User: The target is an HTH marR-type domain-containing protein from Bacillales.

Target sequence: MNSSELYNLHLEIKELSSLSQELVEPLLVKYDLTSVQYRALQLIVLNESIAVKDVSNHLKIKPAAGTALIDRLERKKMIKRVHSEDDRRVVFIQSTESGMEAYHSINKSLAKIFRDYYSVLNEEETERLKQIVGKLTEHVSSRIENKI

Starting binder: EEEIKETVKEATEEYKDSLKRYRKAFKESLKSGSYSSRRKVIRAFQDVQGVFDEFLALFLRKNGLDEDDEEATKELATAFHSKFKKALKEEEKQ

In silico complex, binder last:
Amino acid sequence: MNSSELYNLHLEIKELSSLSQELVEPLLVKYDLTSVQYRALQLIVLNESIAVKDVSNHLKIKPAAGTALIDRLERKKMIKRVHSEDDRRVVFIQSTESGMEAYHSINKSLAKIFRDYYSVLNEEETERLKQIVGKLTEHVSSRIENKI
Amino acid sequence: EEEIKETVKEATEEYKDSLKRYRKAFKESLKSGSYSSRRKVIRAFQDVQGVFDEFLALFLRKNGLDEDDEEATKELATAFHSKFKKALKEEEKQ
Repeated sequence: MNSSELYNLHLEIKELSSLSQELVEPLLVKYDLTSVQYRALQLIVLNESIAVKDVSNHLKIKPAAGTALIDRLERKKMIKRVHSEDDRRVVFIQSTESGMEAYHSINKSLAKIFRDYYSVLNEEETERLKQIVGKLTEHVSSRIENKI
Repeated sequence: EEEIKETVKEATEEYKDSLKRYRKAFKESLKSGSYSSRRKVIRAFQDVQGVFDEFLALFLRKNGLDEDDEEATKELATAFHSKFKKALKEEEKQ
């Protein structure tokens, strides 16, 4: 394949990724969550206690956006703020039981969505796709890190 | 009932270990910021989900429930998680 054909292949991969996100959106709307809010909830559930700044840094969003996202999850009773005893200016985020339940329910439904998504592929095709994605990911990650 | 309690204990240990690996990778990614460290977090997260899903599937099968029964799955997953969280608290006190 020539360079133009390879670039067009990349654009097709981006389109596919965008379409798969459309499969997920109705599920998250059902829980009144955006994709980034769900990602934050997942992060908070999987960590016992996490600082607000670490949530923003991990998600690569501005601090103000991170605060708004945390406020939304708190209003939904999915997380709670806890002040550090050592420094009351430091706020930690913890999941509630309601947040844990929502996370697990959504995550299970996502697994079903992607089982269907990949159902048009046999095991050999799926395994090959996994290998191809891994190979490209490793190559690109290595080149980006070597520029620093 | 006894098989259920034994399954929850086994799942607790494996899930706890997977969470420790995930949390370690996550803390390292916050310090490093590299794409390599972020990929380690993704892999560790996948391990956490795999352990949970495997034991949830075993748990449903032992109770004669279908994975596709959404209401039964939600209720059992919630009960499993609640018992698992209690087990983690007890381990931390030791």

The structures and binding effects discussed here are a prediction model's best guesses, and none is a measurement.

What happens with Y15I, Q49E and T73D, one replacement in each binder helix?

Advisor: The starting design, our first reference, has no reliable placement on the target, so the old residues have no assignable contacts. The mutant scores below it and is also unplaced. It adds two negative charges and removes an aromatic ring, but these effects cannot be separated.

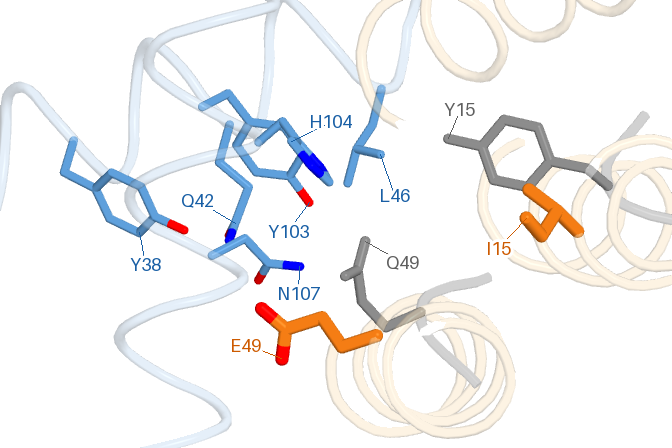
Q49E and Y15I near target Q42, L46, Y103 and N107, with old side chains gray, new ones orange and target residues blue. Throughout, dashed lines are the polar contacts of just the one model drawn; the text follows the consensus of the predictions, so the two can differ.

User: What about R23L in helix 1, S34G in the following loop and F52Y in helix 2?

Advisor: None of the old residues has a known partner. The predicted effect is negative, and the binding position stays uncertain, so contacts offer no explanation.

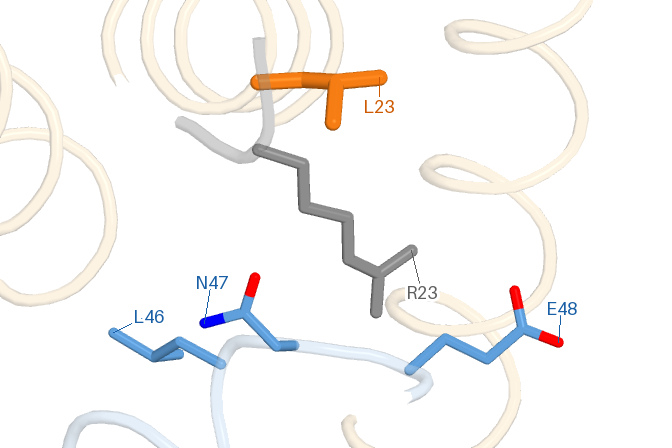
R23L beside target L46, N47 and E48.

User: And R23L combined with S29A in helix 1 and H81R in helix 3?

Advisor: These sites also lack defined contacts. The mutant underperforms in silico and finds no dependable pose. R23L is shared with the previous mutant, but is never tested alone.

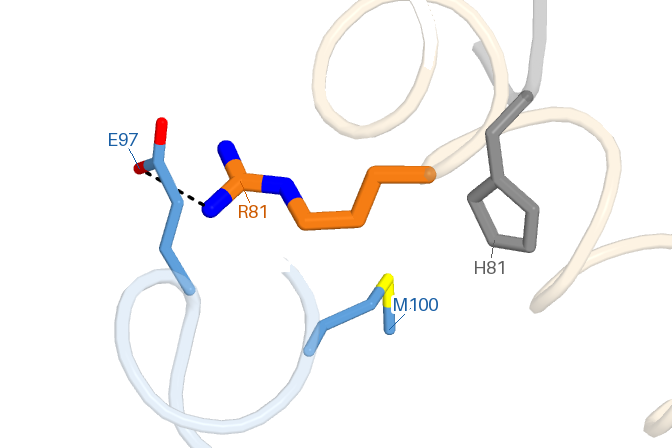
H81R with target E97 and M100.

User: What does L30T do by itself, in helix 1?

Advisor: What binder L30 touches is unresolved. The replacement is predicted to weaken binding, and the pose stays undefined. Threonine is more polar than leucine and less suited to helices, either of which might matter.

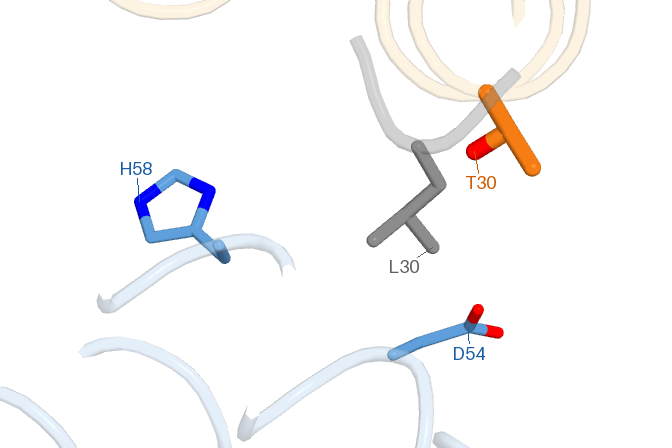
L30T near target D54 and H58.

User: Suppose L30F comes with L56A in helix 2 and H81F in helix 3?

Advisor: With no trustworthy contacts to start from, this mutant scores below the reference. It gains two phenyl rings and trims a leucine without settling on the target, and no single cause can be identified.

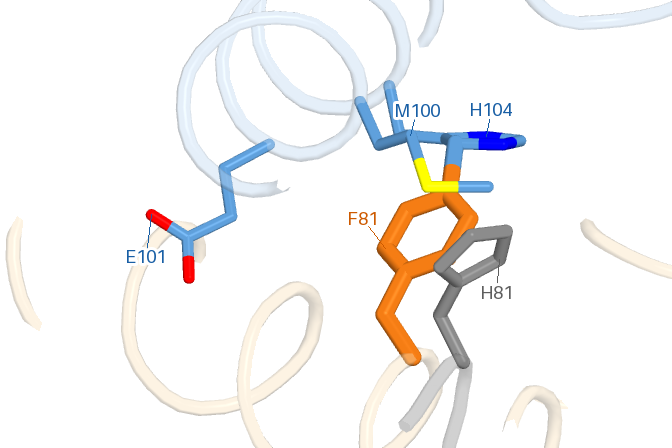
H81F beside target M100, E101 and H104.

User: How about L30A, plus V41G and Q49D in helix 2?

Advisor: The partners of the original residues are unknown. Together the replacements are predicted to impair binding, again without a credible pose. Glycine and aspartate tend to destabilize helices, so helix 2 may suffer.

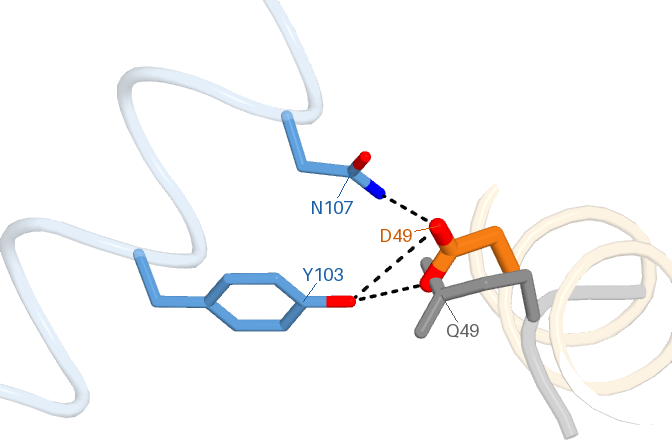
Q49D next to target Y103 and N107.

User: What about L30Y alone?

Advisor: L30 still has no assigned partner. The mutant underperforms in silico and remains unplaced. Neither smaller nor aromatic residues have helped here, suggesting that leucine suits the helix, though contacts cannot confirm it.

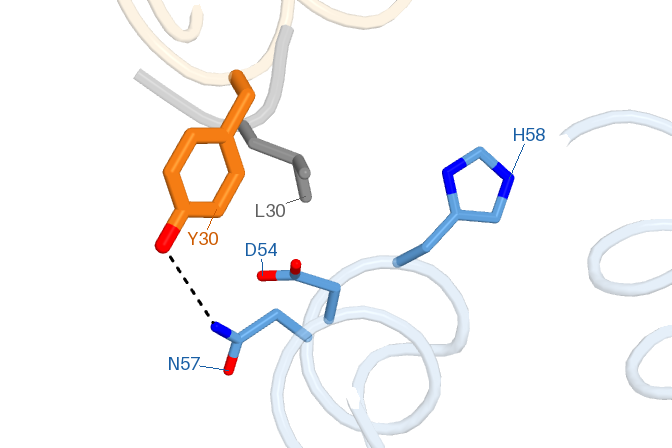
L30Y with target D54, N57 and H58.

User: What does F84I do in helix 3?

Advisor: Binder F84 has no identifiable target contact. The mutant scores far above the starting design and becomes the reference. The binder now has a defined pose, yet I84 makes no consistent contact with the target. The gain is therefore probably indirect, perhaps because a smaller side chain lets the binder's helices pack differently.

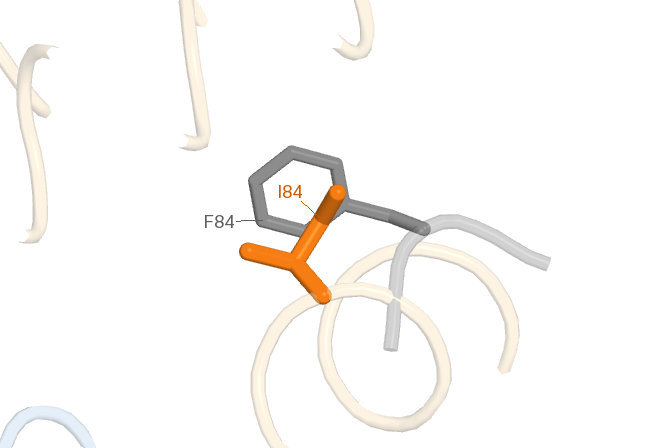
F84I, with no target residue close enough to draw.

User: On that reference, what about S34R in the first loop, with E70Q and H81I in helix 3?

Advisor: Binder S34 only grazes target E145, and E70 has no regular partner. Binder H81 hydrogen-bonds to the backbone of target V45 and lies against V45, L46 and H104. The predicted effect is strongly negative, and the pose becomes unreliable. Isoleucine cannot make the histidine's hydrogen bond, a plausible cause, although the other replacements may contribute.

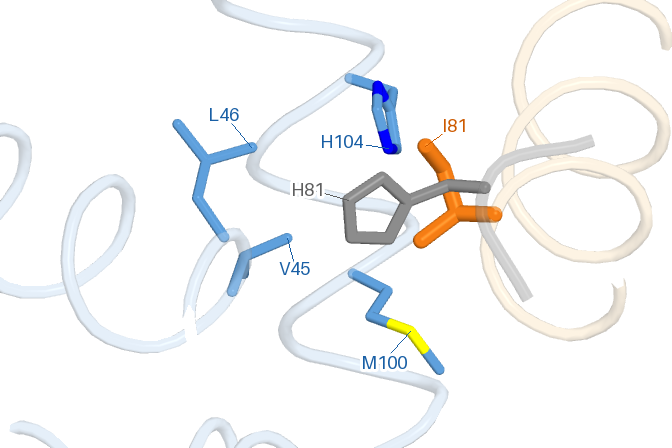
H81I among target V45, L46, M100 and H104.

User: How do Y35R and L56F in helix 2 fare with E67D in the next loop?

Advisor: Binder Y35 rests on target S141 and E145, with a backbone hydrogen bond to E145. Binder L56 has no stable target contact, and the backbone of E67 bonds to target K108. The combination is predicted to strengthen binding greatly and becomes the reference.

Binder R35 now leans on target I144, F56 reaches target H104, and D67 keeps the backbone bond. The pose also shifts. Binder Y22 leaves target L46 and hydrogen-bonds to H58, while binder R23 loses its contacts with target L46 and N47. Binder Y15 now bonds to the L46 backbone, and L19 meets N47. The phenyl ring may fill space against the histidine that leucine leaves empty, but the credit belongs to the three replacements together.

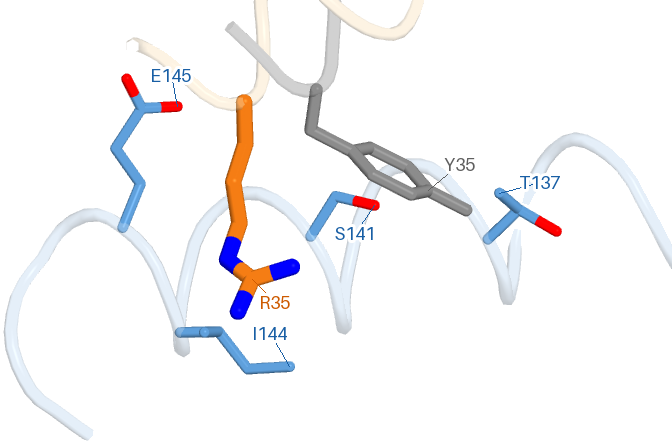
Y35R near target T137, S141, I144 and E145.

User: What about L76V, A77V and H81R, all in helix 3?

Advisor: Binder L76 makes no lasting target contact, and A77 touches target M100 and E101. In the shifted pose, binder H81 bonds to the backbone of target S95 and contacts T96 and M100. The mutant outperforms the reference in silico and takes its place.

V76 still has no target partner, while the larger V77 adds target E97. R81 keeps the histidine's contacts, also reaches E97 and forms a salt bridge with target E48, despite the like charge of target K80 nearby. Binder T73 gains contact with target E101, T78 with E97, and F80 with M100. Closer packing and the charge pair probably help. H81R was also part of an earlier mutant that scored lower, so any benefit may depend on the pose or the accompanying replacements.

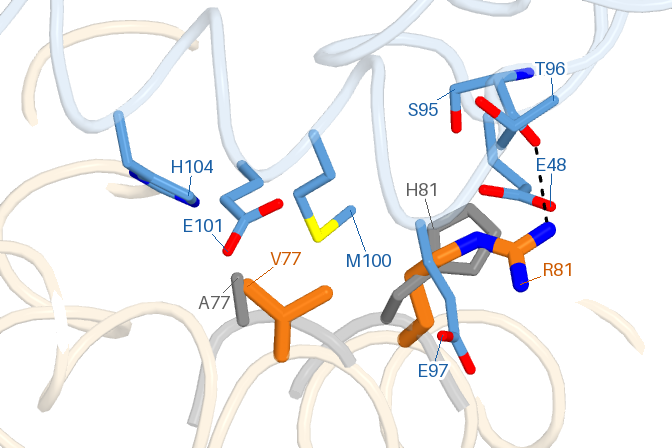
H81R and A77V with target E48, S95, T96, E97, M100 and E101.

User: What follows from R39E in helix 2, with F80A and K85Q in helix 3?

Advisor: Binder R39 forms a salt bridge with target E138 and a hydrogen bond with S141. Binder F80 covers target M100, and K85 lies along target E48. This mutant is predicted to impair binding severely, leaving no reliable pose. Glutamate at 39 would be expected to repel E138, and alanine at 80 would give up hydrophobic packing, though neither is tested alone.

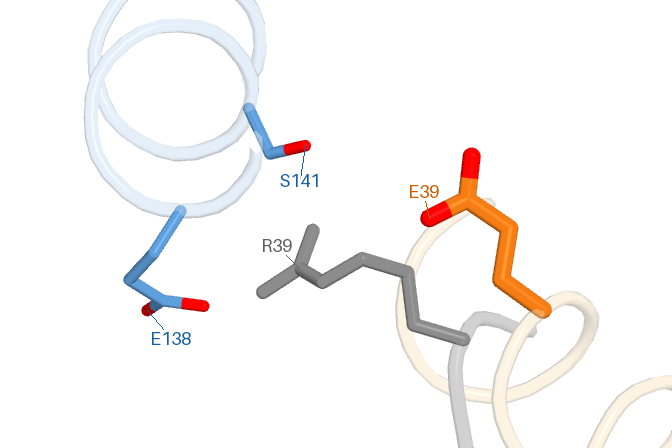
R39E with target E138 and S141.

User: And L19V in helix 1, with Q49N and A57E in helix 2?

Advisor: Binder L19 touches target N47, while A57 has no persistent partner. Binder Q49 hydrogen-bonds to target Q42 and N107 and rests on L46. The mutant scores far below the reference, and its placement is uncertain. Asparagine may be too short to span both partners. The earlier Q49E and Q49D mutants also scored lower, which fits a preference for a long, neutral amide, but all three carry other replacements.

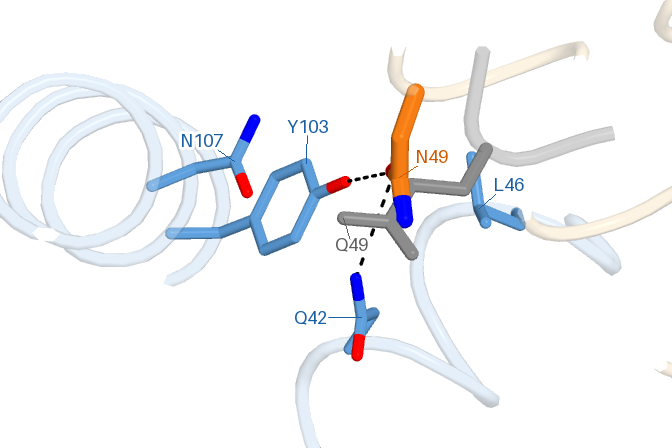
Q49N among target Q42, L46, Y103 and N107.

User: How about R21N, F52A and L88R, in helices 1, 2 and 3 respectively?

Advisor: Binder R21 has no steady partner on the target, and L88 contacts target E48. Binder F52 nestles among target V45, L46, Y103 and H104. The mutant underperforms badly in silico and loses its defined pose. Alanine would leave this largely hydrophobic patch uncovered, which may outweigh any attraction between R88 and target E48.

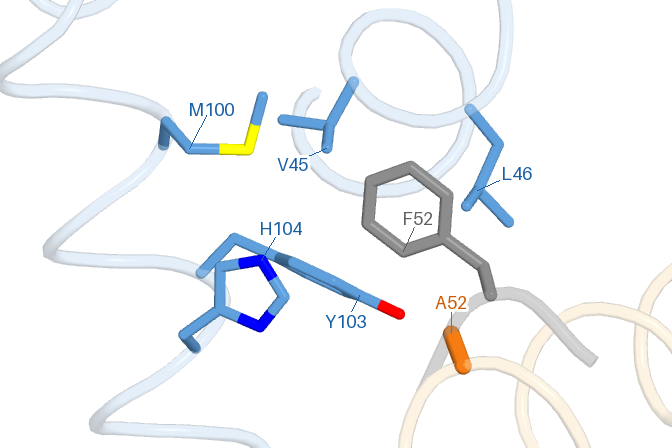
F52A with target V45, L46, M100, Y103 and H104.

User: What happens with Y22Q in helix 1, R38M in helix 2 and K74Y in helix 3?

Advisor: Binder Y22 both presses against and hydrogen-bonds to target H58. Binder R38 bonds to the H58 backbone and lies beside target K60, while binder K74 touches target E101. Binding is predicted to weaken sharply, with no trustworthy pose remaining. Removing the ring and the guanidinium group together may undo the hold around H58, though K74Y could also matter.

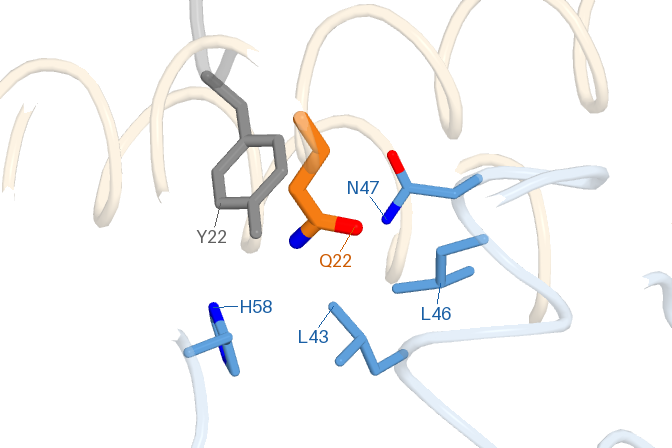
Y22Q near target L43, L46, N47 and H58.

User: What about R43H and F56Q in helix 2, together with R81L in helix 3?

Advisor: Binder R43 has no regular target contact, and F56 sits against target H104. R81 pairs with target E48, bonds to the S95 backbone and touches T96, E97 and M100. The predicted effect is large and negative, and the binder can no longer be placed confidently. Leucine can make neither polar interaction, and glutamine lacks the ring that meets H104, so both are plausible causes.

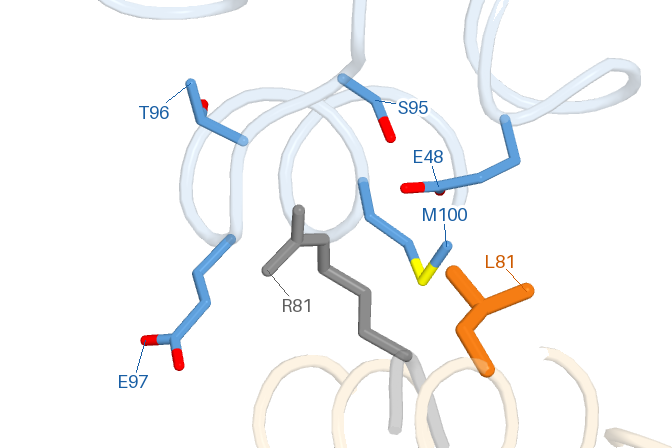
R81L with target E48, S95, T96, E97 and M100.

User: What does R38K do alone, in helix 2?

Advisor: Binder R38 donates a hydrogen bond to the backbone of target H58 and contacts K60. Although the charge is unchanged, the mutant scores far below the reference. K38 holds no consistent target contact. The salt bridge from binder R39 to target E138 also disappears, as does the contact between binder K74 and target E101. Together with R38M, this suggests that the site needs arginine's reach and hydrogen-bonding geometry, which neither lysine nor methionine supplies.

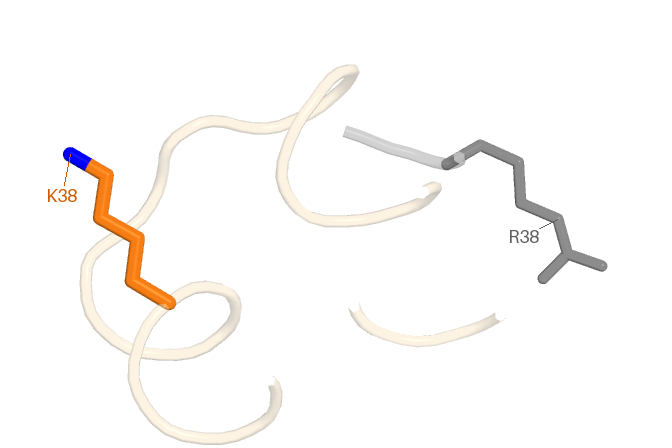
R38K, with no target residue near enough to draw.

User: Which design comes out best overall?

Advisor: The one carrying Y35R, L56F, E67D, L76V, A77V, H81R and F84I. It scores far above the start and has a confidently predicted interface.

Final binder: EEEIKETVKEATEEYKDSLKRYRKAFKESLKSGSRSSRRKVIRAFQDVQGVFDEFFALFLRKNGLDDDDEEATKEVVTAFRSKIKKALKEEEKQ

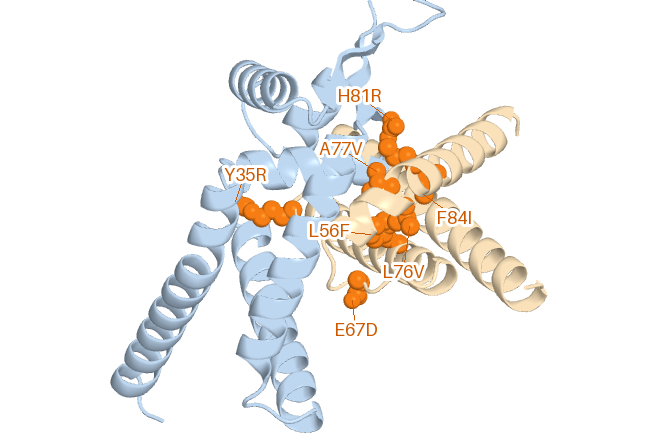
The whole final complex, with the target pale blue, the binder pale orange and side chains that differ from the start as orange spheres.

User: What does this target want from a binder?

Advisor: The predictions favor a hydrophobic center bordered by specific polar contacts. Binder F45, V48 and F52 gather around target L46, with F52 also meeting Y103 and H104, and F56 meeting H104. Beside them, binder Q49 hydrogen-bonds to target Q42 and N107, and binder D53 to target Y103 and N107.

Around target H58, the favored binder residues are aromatic Y22 and F26 and arginine at 38. The neighboring R39 supplies a positive charge for target E138. On helix 3, V77 and F80 provide nonpolar packing against target M100, while R81 offers the length and polarity to reach both target E48 and the S95 backbone. Position 84 favors isoleucine over phenylalanine, and I84 touches target E48 in the final pose.

The predictions argue against shrinking the aromatics at 22, 52, 56 and 80, shortening or charging Q49, making 39 acidic, making 81 nonpolar, or replacing L30. Most of these warnings come from combined replacements. The firmest single-residue evidence supports isoleucine at 84 and arginine at 38, where even lysine is predicted to weaken binding greatly.